Side-chain replacements in a minibinder directed at MJ0572

A glycine set within a helix, with no side chain to offer among its bulkier neighbours, was the most distinctive residue of the site studied on MJ0572, an uncharacterized protein from Methanocaldococcus jannaschii. The binder was a 69-residue minibinder that met this target with two helices. All structures and binding outcomes described here were predicted by computation, and none was measured.

Target sequence: MDENIKKAEYYYKKGVEVGNKGDVEKALEYFNKAIELNPFYRDAWFNKALALRILGRYEEARECFFRGLAVEKHLTHKKYNSDDEK

Starting binder sequence: MTLLEQLIEWIRDLVEALRGPRSRSPEERAEIRAELRIAKRQFRSLLRESGGSSPEPAREFREILFAGP

Computed backbone of the complex, before any changes:
């Protein structure tokens, strides 16, 4: 589990790297991998939303933004491992 | 277009939405302000990750923040 968190961080940074070079489709792929490995990766959700906006996929971008918000609220409770929603 | 450039456009869109003279409920405006806060934080984070080697996005960010009525 901690290994997946570190791997998710690796993919996130790769996504930022290629996205800053303008390869937005590749960035989206990397952010998706980061989220797959860590669904609570707040910044990956927000940057996925940015990539989707560049591609013109505004509805999907809005949903990714709101998922990042949900993650942020979860993290600000200072509880990382669980919530009551299951 | 880069992630930083899109983030500037997103911030600009949010600022313009707050300047709208009508059509926004207090709840909608509060959501836009919350989005703007997050977008500003993401901008600082992405700029830090990029090493700060591109001054144009930072300048545009300041202009948006200080462009007033």
């Amino acid at each position: 589990m901690d290994e997946n968190i570190k791997k998710a961080e690796y993919y996130y940074k790769k996504g930022v790297e290629v996205g800053n070079k303008g390869d937005v489709e590749k960035a989206l792929e990397y952010f998706n991998k980061a989220i797959e490995l860590n669904p609570f990766y707040r910044d990956a959700w927000f940057n996925k939303a940015l990539a989707l906006r560049i591609l013109g996929r505004y509805e999907e971008a809005r949903e990714c933004f709101f998922r990042g918000l949900a993650v942020e609220k979860h993290l600000t409770h200072k509880k990382y491992n669980s919530d009551d929603e299951k | 277009m880069t992630l930083l450039e899109q983030l500037i456009e997103w911030i600009r869109d949010l600022v313009e939405a707050l300047r709208g003279p009508r059509s926004r409920s207090p709840e909608e405006r509060a959501e836009i302000r919350a989005e703007l806060r997050i977008a500003k934080r993401q901008f600082r984070s992405l700029l830090r990750e990029s090493g700060g080697s591109s001054p144009e996005p930072a300048r545009e960010f300041r202009e948006i923040l200080f462009a007033g009525p």

In the starting model, Leu3 of the binder's first helix lay against that glycine, target Gly19, and reached target Phe31, Leu50 and Ala51. From the second helix, binder Ile38 rested on target Phe46 and Phe65, while binder Gln42 hydrogen-bonded to target Asn47. Each variant was made from the best binder available at the time, termed the parent.

(1) For Arg41→Gln/Ser50→Leu, the prediction was essentially unchanged binding. Binder Arg41 had formed a salt bridge with target Glu72 while lying near the like charge of target Arg42, so glutamine removed an attraction and a repulsion together. Further along the second helix, Leu50 made nonpolar contact with target Val16 and Asn20. The combination brought no net benefit, and the starting design remained the parent.

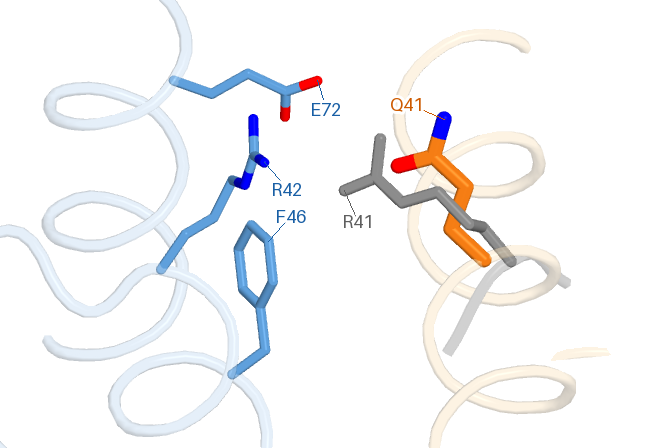
Arg41→Gln is shown with the old side chain in gray, the new one in orange, and target Arg42, Phe46 and Glu72 in blue. These views use one predicted model apiece and draw its polar contacts as dashes; some don't hold up in repeat predictions, and the text doesn't count them.

(2) Introduced into this binder, Leu3→Trp/Gln6→Ile/Gln42→Ser was a large setback for predicted binding. In the parent, Leu3 had sat against target Gly19, Gln6 against target Leu50, Arg53 and Ile54, and Gln42 against target Phe46 and Asn47. Serine may have been too short to preserve the hydrogen bond to target Asn47, but the variant could not be placed reliably, and no single replacement could be blamed.

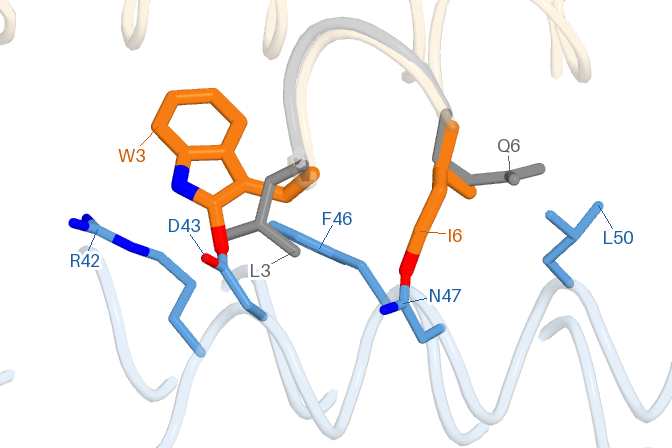
Leu3→Trp and Gln6→Ile are shown near target Arg42, Asp43, Phe46, Asn47 and Leu50, with the old binder laid onto the new pose.

(3) The net result of Met1→Tyr/Leu7→Phe was poorer predicted binding. Both replacements put aromatic rings where aliphatic side chains had met the target, binder Met1 at target Ile54 and binder Leu7 at target Leu50. The resulting complex was too uncertain for its contacts to explain the decline, and the variant was discarded.

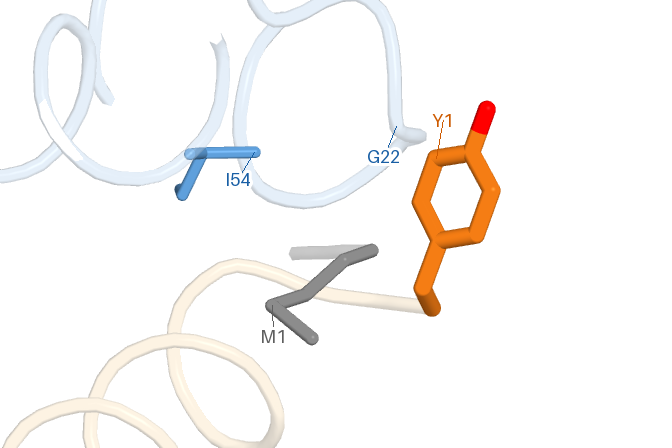
Met1→Tyr is shown beside target Gly22 and Ile54.

(4) Taken as a set, Thr2→Ser/Arg41→Glu/Leu46→Asn appeared to favor predicted binding slightly. Reversing the charge at binder position 41 created a salt bridge with target Arg42, although target Glu72 now became a like-charged neighbour. Binder Asn46 kept the leucine's contact with target Val16 and added hydrogen bonds to target Asn20 and Asn47, while Ser2 touched target Asn20 as threonine had. The added polar contacts may have supplied the small gain, and this variant became the parent.

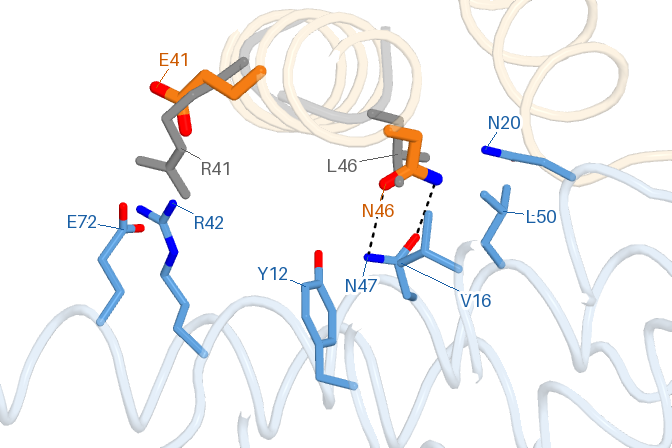
Leu46→Asn and Arg41→Glu are shown among target residues including Val16, Asn20, Arg42, Asn47 and Glu72.

(5) The prediction for Met1→Tyr/Ser2→Trp/Glu41→Gln was that binding stayed level. The binder's N-terminal residues formed backbone hydrogen bonds with target Asn20, and Trp2 spread over target Gly22, Val24 and Ile54. In exchange, binder Leu3 lost its hydrogen bond to target Gly19 and its contact with target Phe31, and the salt bridge to target Arg42 disappeared. Gains and losses plausibly cancelled, and the parent was retained.

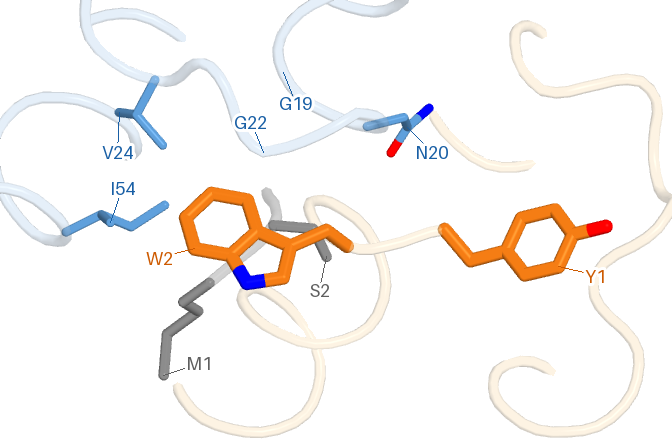
Ser2→Trp and Met1→Tyr are shown with target Gly19, Asn20, Gly22, Val24 and Ile54.

(6) Placed in the parent, Leu3→Trp/Ile38→Asp/Gln42→Arg was a severe setback for modelled binding. No dependable arrangement of the complex emerged, so only the former contacts offered clues. Binder Ile38 had lain among target Phe46, Phe65 and Leu69, a nonpolar setting likely to disfavor aspartate, and binder Gln42 had hydrogen-bonded to target Asp43 and Asn47. The effects of the three replacements could not be separated, and the variant was set aside.

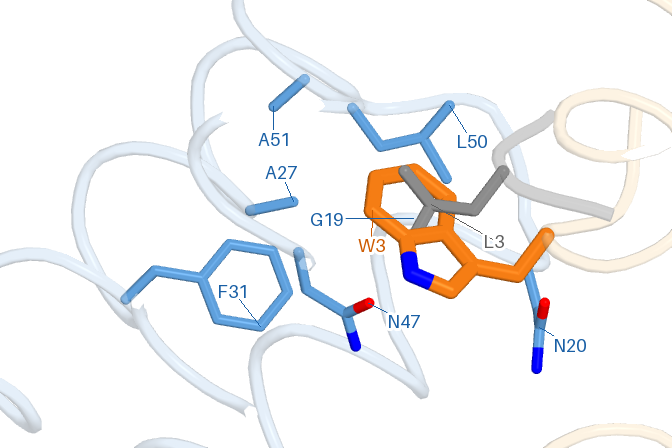
Leu3→Trp is shown among target residues including Gly19, Ala27, Phe31 and Leu50.

(7) The overall outcome of Leu3→Trp/Trp10→Arg was greatly improved predicted binding. Binder Trp3 covered target Gly19, Phe31 and Leu50, as leucine had, and extended to target Val16, Ala51 and Ile54. Hydrogen bonds to target Asn20 and Asn47 replaced the backbone bond to target Gly19. The indole, a broad ring system with a hydrogen-bond donor, seemed well suited to the space over the glycine. Binder Arg10 gave up contact with target Phe65 and lay against the like-charged target Arg53. Both replacements were carried forward.

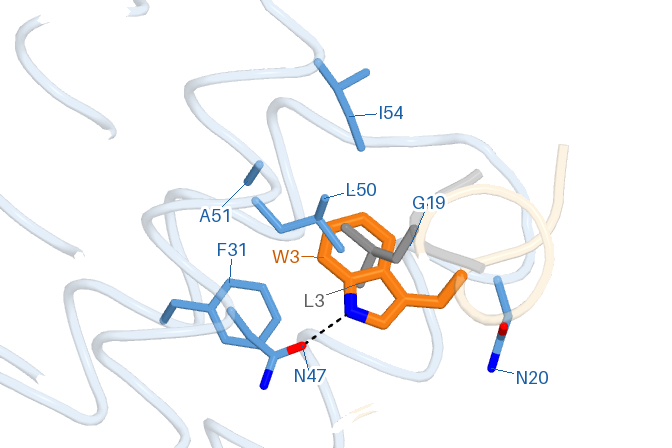
Leu3→Trp is shown with target Gly19, Asn20, Phe31, Asn47, Leu50, Ala51 and Ile54.

(8) Considered together, Gln6→Leu/Ile38→Val/Glu49→Leu appeared to disfavor computed binding. Binder Leu6 still met target Ile54, Val38 still met target Phe46 and Phe65, and Leu49 only grazed target Tyr12 and Lys13. The smaller valine may have filled its space less well, and binder Gln42 lost its hydrogen bond to target Asp43, but neither was established as the cause. The parent was kept.

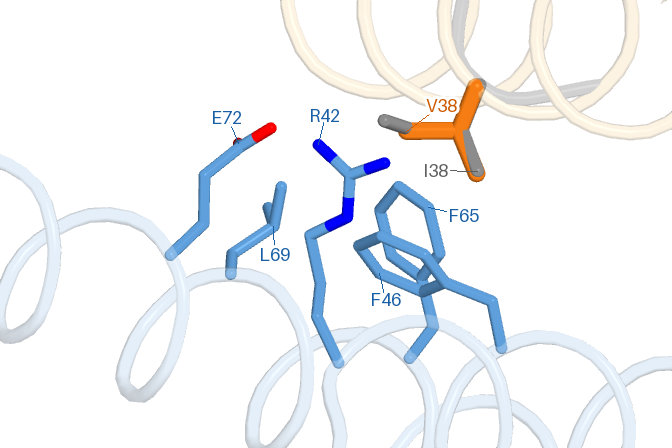
Ile38→Val is shown with target Arg42, Phe46, Phe65, Leu69 and Glu72.

(9) For Ser23→Arg/Arg24→Tyr/Ile32→Lys, binding was predicted to remain about the same. None of these binder positions, two in the connecting loop and one in the second helix, engaged the target consistently before or after replacement. Elsewhere, contacts appeared with target Asn81 and Glu85 while binder Trp3 and Gln42 lost some of theirs. The replacements were not adopted.

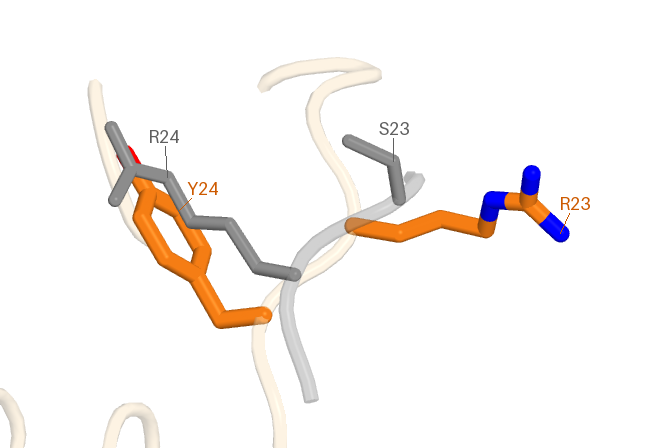
Ser23→Arg and Arg24→Tyr are shown with no target residue near enough to be drawn.

(10) Introduced alone, the reversion Arg10→Trp was a neutral change for predicted binding. The restored tryptophan lay on target Leu50 and Arg53 and removed the pairing of positive charges, and binder Asp13 formed a salt bridge with target Arg53. Arg10 stayed in the parent, but the comparison was informative. This variant differed from variant 4 only by Trp3, so the large gain in variant 7 could be assigned to Leu3→Trp, and the failures of variants 2 and 6 probably arose from its companion replacements.

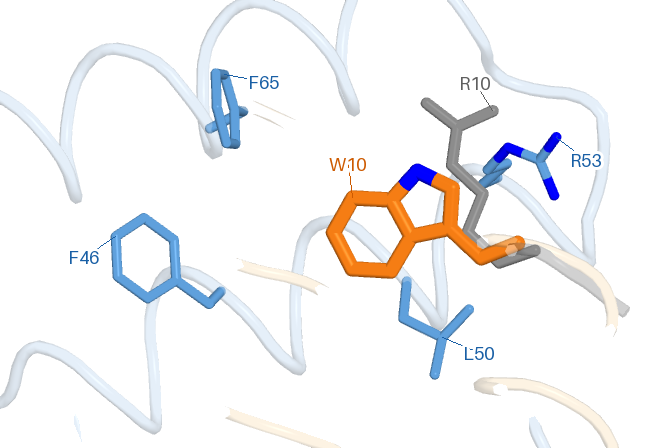
Arg10→Trp is shown with target Phe46, Leu50, Arg53 and Phe65.

(11) The net effect of Leu7→Trp/Ser45→Arg/Glu49→Leu was improved binding in the prediction. Where binder Leu7 had reached only target Leu50, tryptophan also covered target Phe46 and Asn47 and hydrogen-bonded to the latter. Two previously unengaged positions in the second helix joined the interface: Arg45 formed a salt bridge with target Asp43, despite the nearby target Arg42, and Leu49 settled against target Lys13 and Val16. Any of these could have contributed, and all three passed into the new parent.

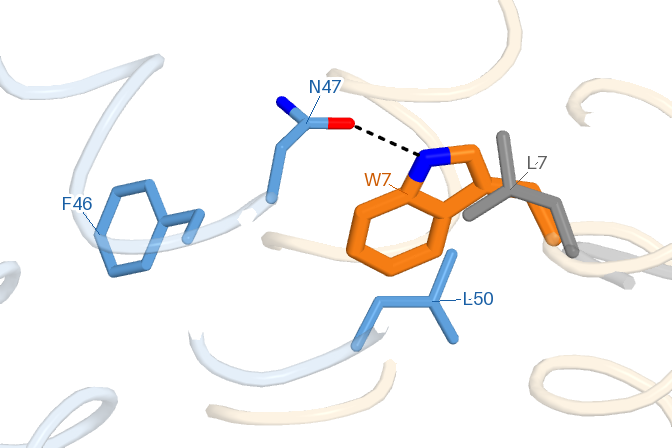
Leu7→Trp is shown against target Phe46, Asn47 and Leu50.

(12) As a group, Trp3→Val/Trp7→Leu/Ala34→Val appeared to disfavor predicted binding strongly. Binder Val3 touched only target Gly19, leaving the rest of the indole's broad footprint, and Leu7 retained only target Leu50. The hydrogen bonds from both tryptophans to target Asn47 were lost. Binder Val34 gained contact with target Phe65 and Leu69, which apparently could not offset the loss of the rings, and the variant was rejected.

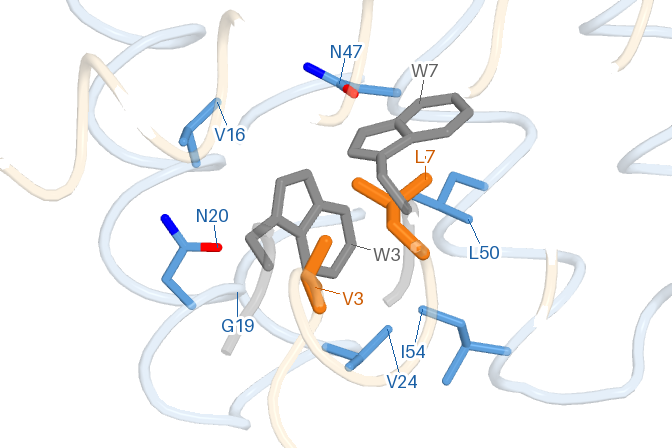
Trp3→Val and Trp7→Leu are shown among target residues including Val16, Gly19, Asn47, Leu50 and Ile54.

(13) The prediction for Glu35→Trp/Asn46→Tyr was that binding fell. Binder Trp35 kept the glutamate's contact with target Phe65 and added target Ala49 and Arg53, while Tyr46 hydrogen-bonded to target Tyr12 and Asn47, which asparagine had only brushed in this parent. These additions did not explain the decline. Binder Gln42 did lose contact with target Phe46, suggesting that the added bulk may have disturbed the existing fit. Neither replacement was kept.

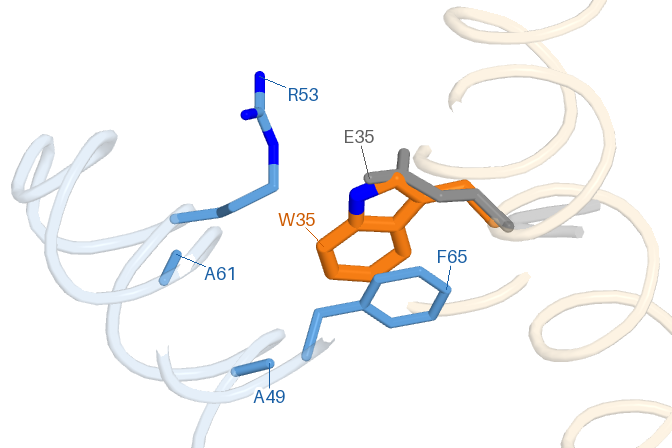
Glu35→Trp is shown with target Ala49, Arg53, Ala61 and Phe65.

(14) Built into the parent, Ser2→Leu/Leu4→Gln/Glu41→Asn was neutral for modelled binding. Binder Leu2 made fuller contact with target Asn20, and position 4 remained marginal. Asn41 lost both the salt bridge to target Arg42 and the repulsion from target Glu72. As in variants 1 and 5, a charge between these opposed target residues seemed dispensable. The parent was unchanged.

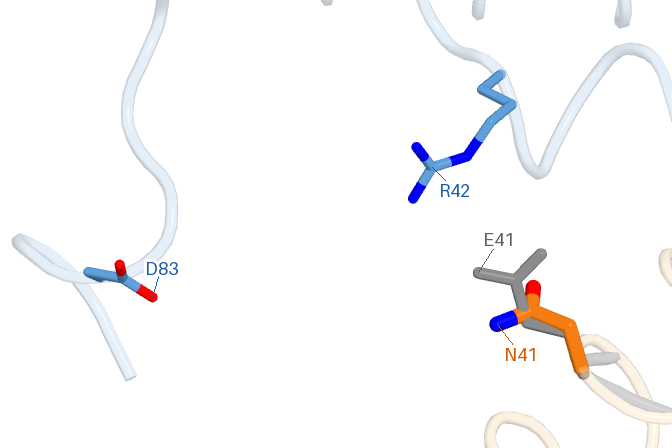
Glu41→Asn is shown with target Arg42 and Asp83.

(15) The overall result of Met1→Tyr/Trp3→His/Gln42→Ile was far poorer predicted binding. The binder's placement became uncertain, so new contacts could not be read. Met1 had been peripheral, but histidine offered a much smaller ring than Trp3, and isoleucine could not reproduce the hydrogen bonds from binder Gln42 to target Asp43 and Asn47. Either loss may have mattered, and the variant was dropped.

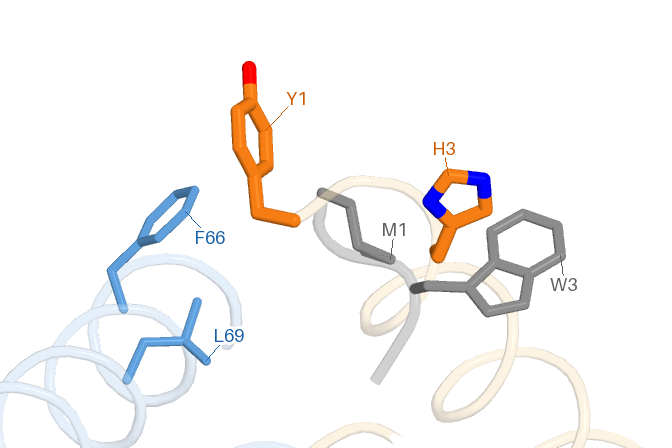
Trp3→His and Met1→Tyr are shown near target Phe66 and Leu69, with the old binder laid onto the new pose.

(16) Taken on its own, Glu9→Lys appeared to favor predicted binding slightly. This position in the binder's first helix had no persistent contact with the target as either residue, so contacts did not account for the gain. A shift in overall charge was one possible, untested explanation. Lys9 was carried into the parent.

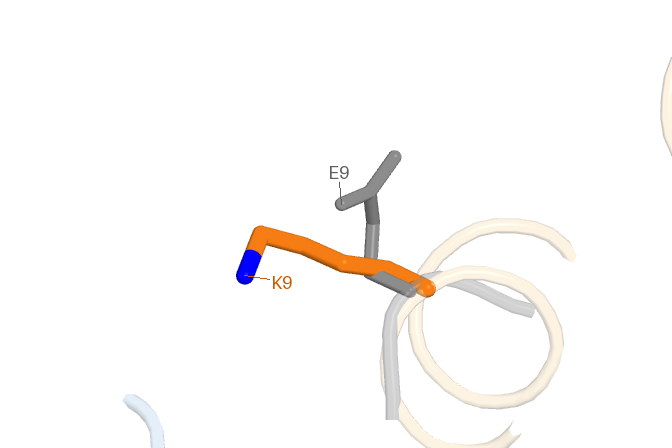
Glu9→Lys is shown with no target residue close enough to be drawn.

(17) For Trp7→Gln/Gly20→His/Arg24→Tyr, binding was predicted to decrease. Binder Gln7 kept contact with target Leu50 but lost the ring's coverage of target Phe46 and Asn47, along with its hydrogen bond. The two loop replacements remained clear of the target, which made removal of Trp7 the likeliest cause, although it was not tested alone. New hydrogen bonds from binder Asn46 to target Tyr12 and Asn47 apparently did not compensate, and the parent stood.

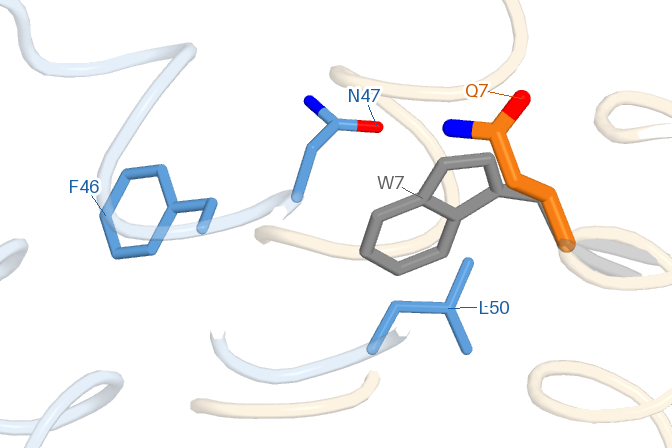
Trp7→Gln is shown with target Phe46, Asn47 and Leu50.

(18) Introduced singly, Ser23→Arg was a neutral change for computed binding. Neither side chain made lasting contact with the target from the binder's connecting loop, in agreement with variant 9. Serine was retained.

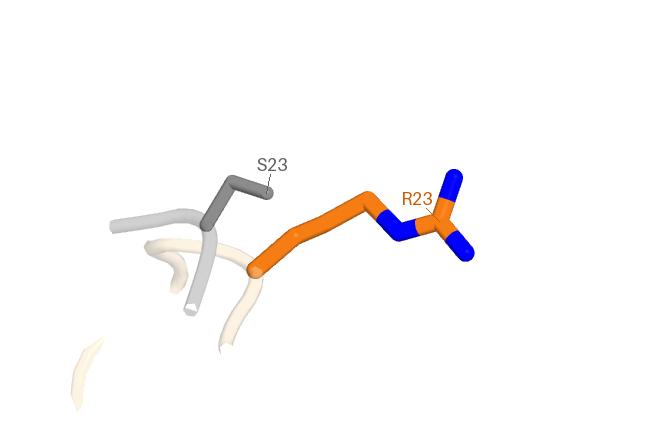
Ser23→Arg is shown without target residues, none being near enough to draw.

(19) The net outcome of Arg10→Gln/Glu31→Trp/Gln42→Leu was poorer predicted binding. Binder Gln10 exchanged a like-charge approach to target Arg53 for a hydrogen bond, and Trp31 lay across target Arg62, Phe65 and Phe66 at the cost of a salt bridge to that arginine. Binder Leu42 still touched target Asp43 and Phe46 but could not hydrogen-bond to target Asp43 or Asn47. The lost polar interactions may have outweighed the added packing, and the variant was not kept.

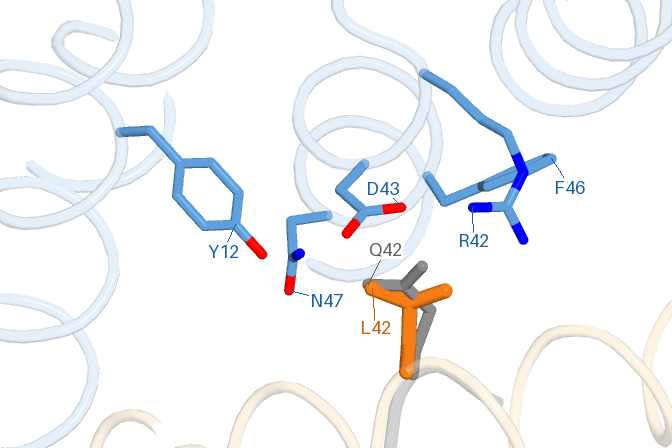
Gln42→Leu is shown with target Tyr12, Arg42, Asp43, Phe46 and Asn47.

The best design overall was variant 16, which carried Thr2→Ser/Leu3→Trp/Leu7→Trp/Glu9→Lys/Trp10→Arg/Arg41→Glu/Ser45→Arg/Leu46→Asn/Glu49→Leu. Its interface was modelled with confidence, and its predicted binding was far better than that of the starting design.

Final binder sequence: MSWLEQWIKRIRDLVEALRGPRSRSPEERAEIRAELRIAKEQFRRNLRLSGGSSPEPAREFREILFAGP

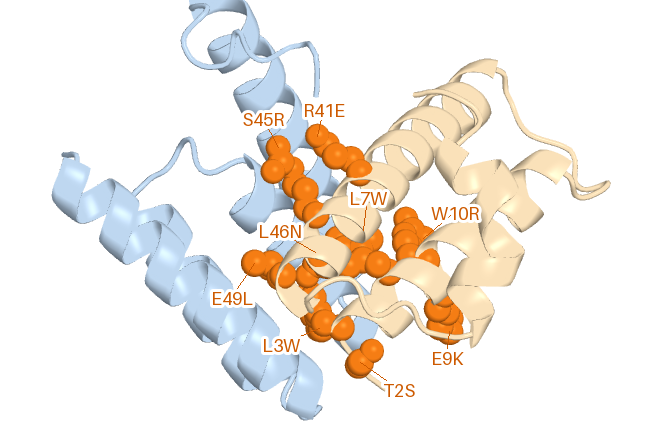
The whole final complex is shown with the target in pale blue, the binder in pale orange, and the side chains that differ from the start as orange spheres.

Against this target, the predictions favored above all a tryptophan at binder position 3, covering target Gly19 and the surrounding Val16, Phe31, Leu50, Ala51 and Ile54. They also supported, less directly, a tryptophan at position 7 over target Phe46 and Leu50, and a glutamine at position 42. All three of these binder residues hydrogen-bonded to target Asn47, suggesting that the site suited side chains combining close packing with a polar group. Around them, the favored design placed Ile38 on target Phe46, Phe65 and Leu69, Leu49 on target Val16, Arg45 opposite target Asp43, and Glu31 opposite target Arg62, although none of these was tested alone.

The predictions tolerated either arginine or tryptophan at binder position 10, charged or neutral polar residues at 41, and changes at loop positions 23 and 24, and they slightly preferred lysine to glutamate at 9. They disfavored every variant that shrank Trp3 or Trp7, replaced Gln42, or shortened or charged Ile38. Variants that added large aromatic residues at binder positions 31, 35 and 46 also fared worse, so the predictions favored preserving the polar contacts of the second helix over adding such bulk to it.